# Substitutions in an antibody Fv against a PaaI family thioesterase

The starting design was an antibody Fv modelled against a PaaI family thioesterase, on a surface made largely of loops. No binding was measured: all structures and outcomes here are computational predictions.

Target: MKHPANERPVATLEIMKQVVKQSPFCGHIGADVTACADGFAEVKLPFDATLAQHHGFLHGGLIGFLADTAMSWAAASVAGDVLTSEFRVHLLAPGRGETFFGRGHVIKAGRRQIVTRADVIAVRDGAEKLIATGTGTIMPVNIEGQS

Starting design: VH: EVKLEESGGGLVQPGGSMKLSCAASGFTLRYQIIDWVRQSPEKGLEWVAEIEGRFNDFAIHYAESVKGRFTVSRDDSKSSVYLQMNSLRAEDTGIYYCSGFNMQYWGQGTLVTVSA VL: QVVLTQSPGIMSASPGEKVTITCSASSSVEDVYWFQQKPGTSPKLWIYSTSNLVSGVPARFRGSGSGTSYSLTISRMEAEDAATYYCQQDASYPLTFGGGTKLEIK

Residues are numbered sequentially along each chain. Target R111 lay against heavy-chain I33 and formed salt bridges with heavy-chain D35 and E50. Nearby, target K108 paired with heavy-chain D57, and target R112 with light-chain D90. Heavy-chain F55 covered a patch around target V78 and V106, while heavy-chain Y31 hydrogen-bonded to target D38.

Each candidate was built from, and compared with, the working design, meaning the best one up to that point.

## 1. Heavy-chain Y31F and E50Q

With Y31F in CDR-H1 and E50Q in CDR-H2, the candidate ranked far worse. Phenylalanine lacks the hydroxyl of Y31, which had hydrogen-bonded to target D38, and glutamine lacks the charge that had paired E50 with target R111. The complex could not be modelled reliably, and either loss may have been responsible.

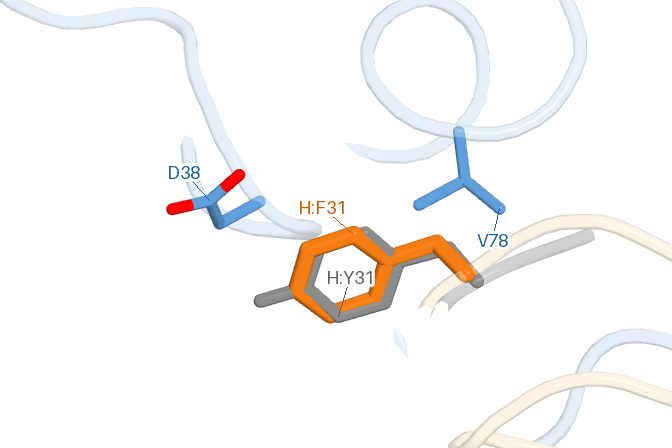
Heavy-chain Y31F near target D38 and V78, with the old side chain gray, the new one orange and target residues blue. These views use one predicted model apiece and draw its polar contacts as dashes; only those that persist from model to model count as bonds in the text.

## 2. Light-chain D90W and L95Y

The predicted effect of D90W and L95Y, both in CDR-L3, was strongly negative. D90 had rested against target R111 and formed a salt bridge with R112, whereas L95 only grazed R111. No dependable binding mode emerged. Losing an acid and adding bulky rings probably suited these arginines poorly.

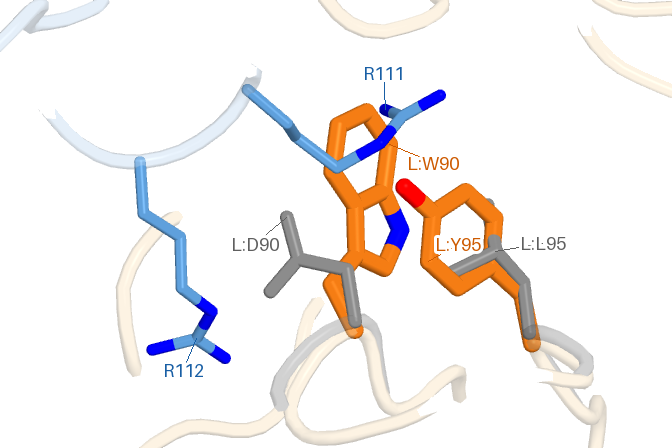
Light-chain D90W and L95Y, superimposed on the earlier pose beside target R111 and R112.

## 3. Heavy-chain Y31N and E52H

Combining Y31N in CDR-H1 with E52H in CDR-H2 gave higher predicted affinity, and this became the working design. N31 kept the hydrogen bond to target D38 without the tyrosine's packing. H52 brushed target R111, where E52 had brushed A109 and G110.

Elsewhere, heavy-chain R54 gained a hydrogen bond to the target D38 backbone, heavy-chain E50 settled against target R111, and light-chain D90 exchanged packing on that arginine for a salt bridge. The benefit may have come from these neighbors, and cannot be assigned to either substitution alone.

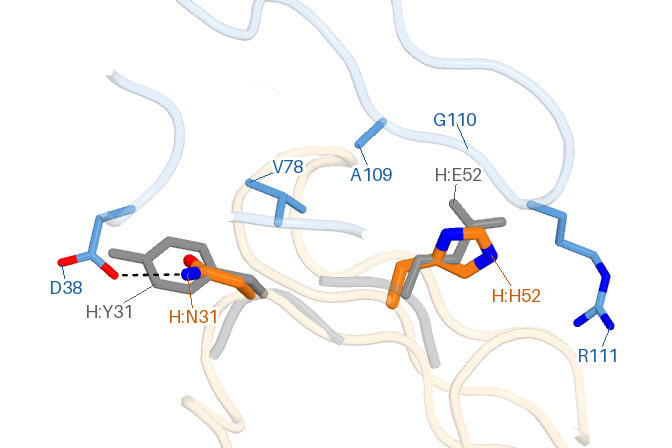
Heavy-chain Y31N and E52H with target D38, V78, A109, G110 and R111.

## 4. Heavy-chain I33V

Shortening this CDR-H1 side chain with I33V was computed to be highly unfavorable. Isoleucine had packed against target R111, which valine hardly reached. Heavy-chain E1 and F27 also lost contact with target N6 and P9, respectively. The extra carbon of isoleucine seemed important for supporting the arginine.

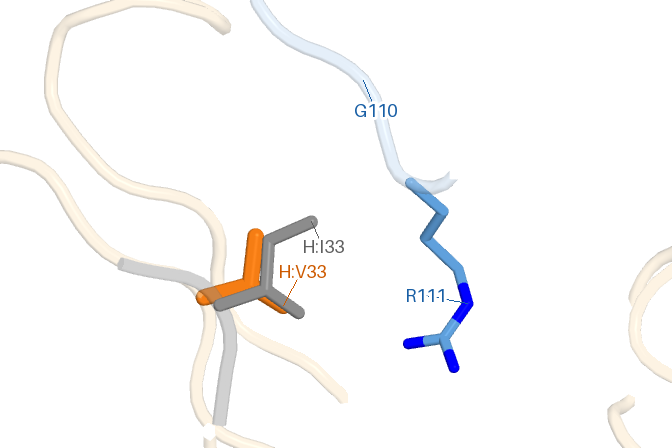
Heavy-chain I33V beside target G110 and R111.

## 5. Heavy-chain F55R and D57E

A candidate carrying F55R and D57E in CDR-H2 was expected to be a much weaker binder. F55 had covered target D38, G39, V78, V106 and A109, with a backbone hydrogen bond to A109, and D57 had paired with target K108. The new pose was uncertain. Placing a charge on a largely nonpolar patch was a plausible cause, although the longer acid may also have contributed.

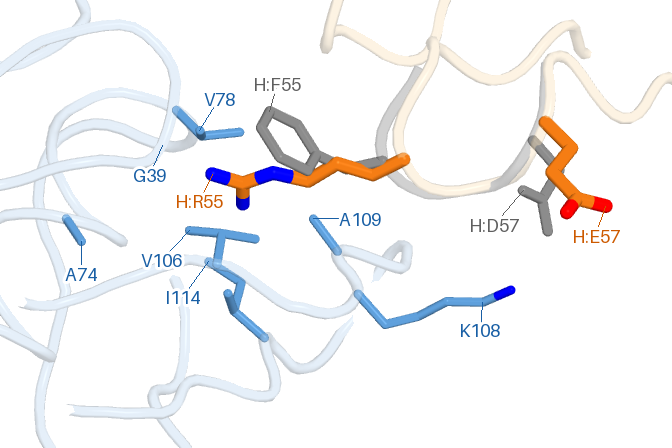
Heavy-chain F55R and D57E, overlaid on the earlier pose near target G39, V78, V106, K108 and A109.

## 6. Light-chain S55T

S55T in CDR-L2 left predicted affinity about the same and was not kept. Threonine retained serine's contact with target E144, reached G145 and hydrogen-bonded to the I143 backbone, while heavy-chain E50 stopped packing against target R111. The added contacts with the target's C-terminal tail brought no clear net gain.

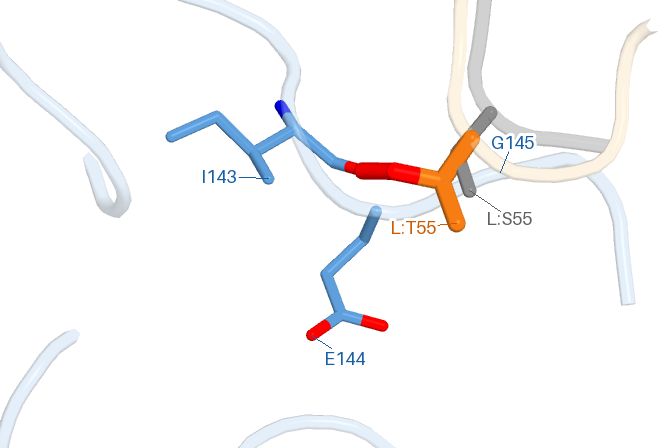
Light-chain S55T alongside target I143, E144 and G145.

## 7. Heavy-chain I33Q

The CDR-H1 substitution I33Q ranked far worse. It replaced the hydrocarbon surface against target R111 with a polar amide, and the Fv could no longer be placed with confidence. Together with I33V, this suggested that both size and nonpolar character mattered here.

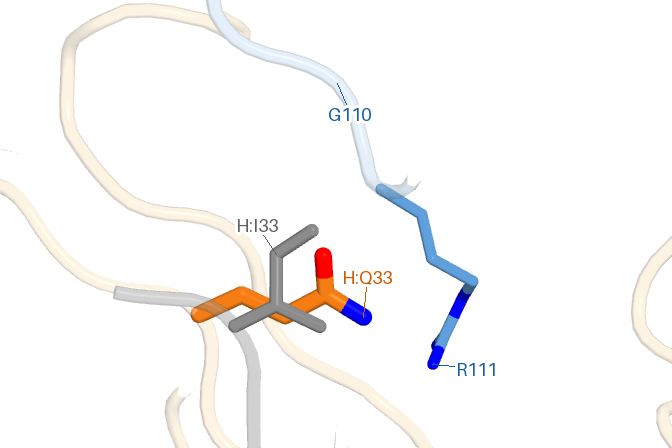
Heavy-chain I33Q next to target G110 and R111.

## 8. Heavy-chain R54H and light-chain S55L

Pairing heavy-chain R54H with light-chain S55L gave lower predicted affinity. In CDR-H2, histidine gave up the arginine's hydrogen bond to the target D38 backbone and found no lasting contact. In CDR-L2, leucine still touched target E144 and added H3 and A5.

Heavy-chain N102 also lost its hydrogen bond to the target R111 backbone, and heavy-chain E1 and F27 left target N6 and P9. The new packing apparently did not offset these losses, though the two substitutions were not tested separately.

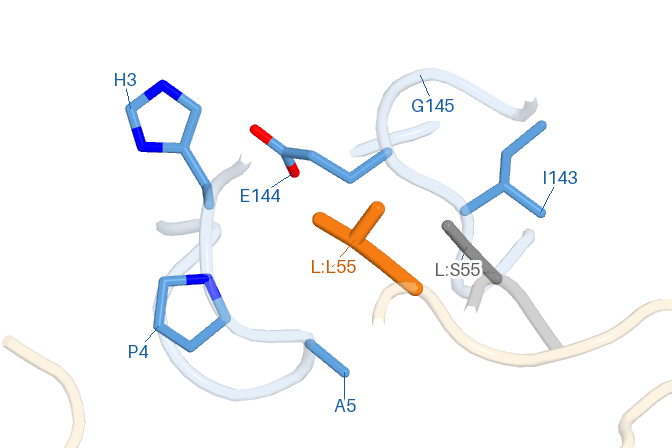
Light-chain S55L among target H3, A5, I143, E144 and G145.

## 9. Heavy-chain N102F

N102F in CDR-H3 had a negative predicted effect. The ring lay against target R111 and P140, but the asparagine's hydrogen bond to the R111 backbone was gone. Light-chain D90 traded packing on target R112 for a backbone hydrogen bond, and heavy-chain F27 lost target P9. Nonpolar contact alone seemed a poor replacement for a hydrogen bond at this position.

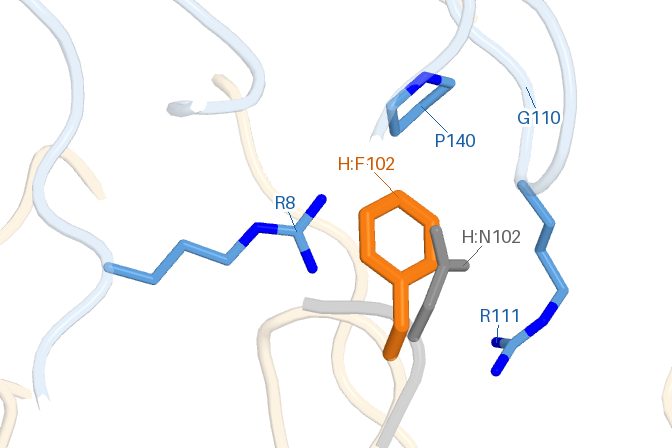
Heavy-chain N102F with target R8, G110, R111 and P140.

## 10. Heavy-chain N102R

N102R at the same position had a positive predicted effect and was carried forward. Like phenylalanine, arginine lay against target R111 and P140, but it also hydrogen-bonded to the V141 backbone. A long stem ending in a hydrogen-bond donor probably let it supply both kinds of contact.

Heavy-chain F101 and Q104 gained hydrogen bonds to target N142, and heavy-chain H52 closed onto target G110. Packing was lost between heavy-chain E1 and target N6, and between heavy-chain E50 and target R111.

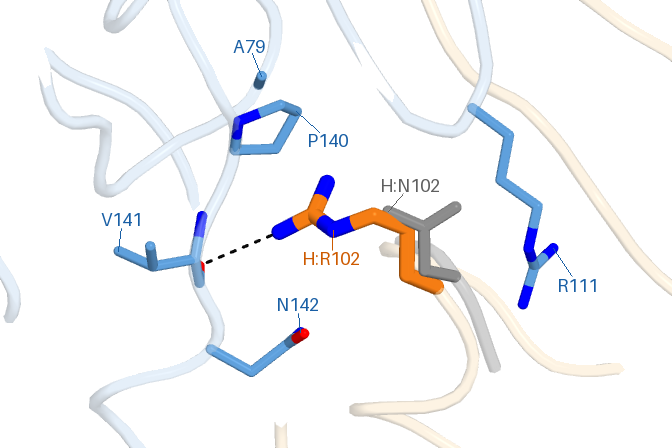
Heavy-chain N102R with target A79, R111, P140, V141 and N142.

## 11. Heavy-chain N31L

With N31L in CDR-H1, the Fv was expected to be a weaker binder. Leucine touched target D38 but could not hydrogen-bond to it as asparagine had. A salt bridge from heavy-chain R54 to that aspartate also disappeared, as did hydrogen bonds from heavy-chain F101 and Q104 to target N142 and E144, respectively. The aspartate appeared to prefer a polar partner.

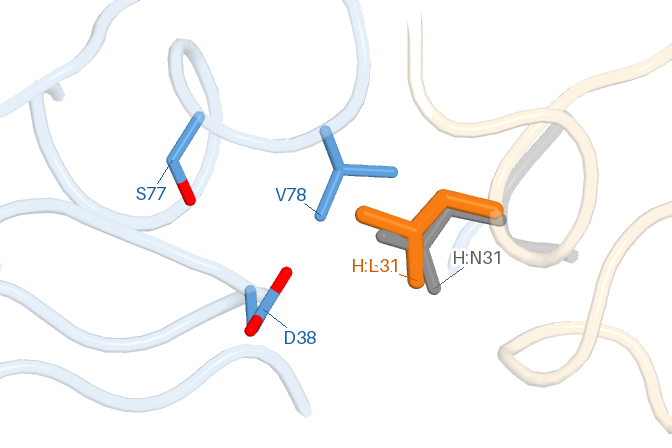
Heavy-chain N31L near target D38, S77 and V78.

## 12. Heavy-chain F55D

After F55D in CDR-H2, predicted affinity was much lower. A short, charged side chain replaced the ring that had covered target V78, V106 and their neighbors, and no reliable pose was found. This fitted the earlier candidate containing F55R, suggesting that the patch needed nonpolar cover and tolerated neither charge.

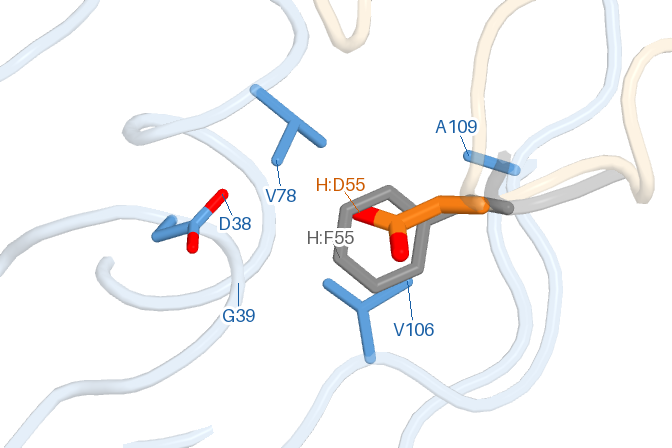
Heavy-chain F55D with target D38, G39, V78, V106 and A109.

## 13. Heavy-chain M103E and light-chain A91K

Heavy-chain M103E with light-chain A91K was computed to be favorable, and both entered the working design. In CDR-H3, methionine had only skimmed target R111, whereas glutamate formed a salt bridge with it. In CDR-L3, lysine made as little contact with target R112 as alanine had. Heavy-chain R54 lost its salt bridge to target D38. The added acid at R111 was the likelier source of the gain, but no candidate isolated it.

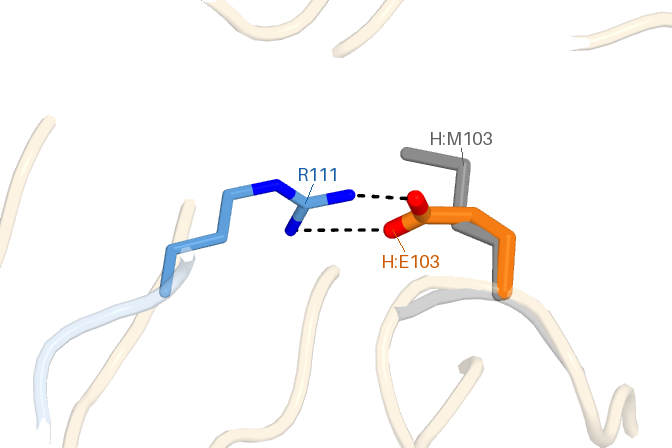
Heavy-chain M103E beside target R111.

## 14. Heavy-chain Y105N and light-chain V54F

The candidate with heavy-chain Y105N and light-chain V54F ranked worse. In CDR-H3, the tyrosine's packing against target P9 and Q146 gave way to a hydrogen bond with N6. In CDR-L2, valine had touched target E144, but phenylalanine made no consistent contact. Heavy-chain F101, R102 and Q104 also lost hydrogen bonds to target N142, V141 and E144, respectively, so the pair probably loosened the hold on the C-terminal tail.

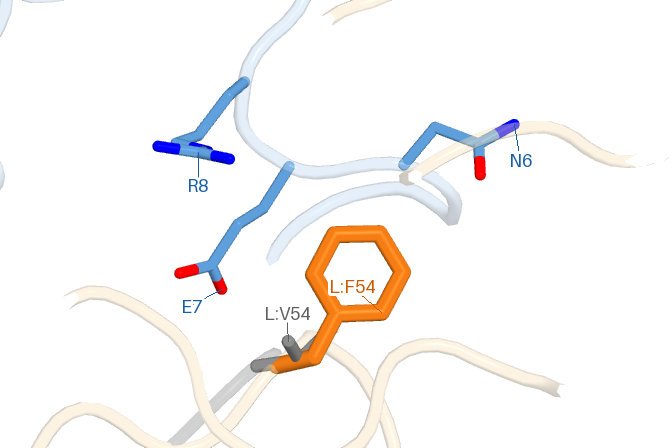
Light-chain V54F near target N6, E7 and R8, with the earlier binder superimposed on the new pose.

## Final design

The best design was candidate 13, which ranked far better than the start. It carried heavy-chain Y31N, E52H, N102R and M103E, plus light-chain A91K, and its interface was predicted with confidence.

Final sequence: VH: EVKLEESGGGLVQPGGSMKLSCAASGFTLRNQIIDWVRQSPEKGLEWVAEIHGRFNDFAIHYAESVKGRFTVSRDDSKSSVYLQMNSLRAEDTGIYYCSGFREQYWGQGTLVTVSA VL: QVVLTQSPGIMSASPGEKVTITCSASSSVEDVYWFQQKPGTSPKLWIYSTSNLVSGVPARFRGSGSGTSYSLTISRMEAEDAATYYCQQDKSYPLTFGGGTKLEIK

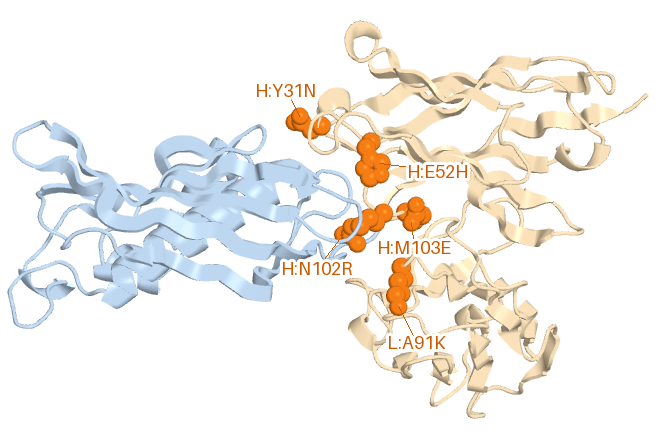
The final complex, with the target pale blue, the binder pale orange and side chains that differ from the start as orange spheres.

## What this target wants

The predictions favored acids around the target's basic stretch. Heavy-chain D35, E50 and E103 and light-chain D90 surrounded target R111, light-chain E30 and D90 met target R112, and heavy-chain D57 met target K108. They also favored well-fitted nonpolar side chains: isoleucine at heavy-chain 33 against target R111, and phenylalanine at heavy-chain 55 over target V78 and V106.

Around that core, they favored hydrogen-bond donors at heavy-chain 31 and probably 54 for target D38, and a long donor such as arginine at heavy-chain 102 for the target V141 backbone. Heavy-chain F101, Q104 and Y105 helped hold the C-terminal tail.

The predictions argued against charging heavy-chain 55, making heavy-chain 33 shorter or polar, and placing purely nonpolar side chains at heavy-chain 31 or 102. Removing acids near target R111 and R112 also looked costly, although this was only tried alongside other substitutions.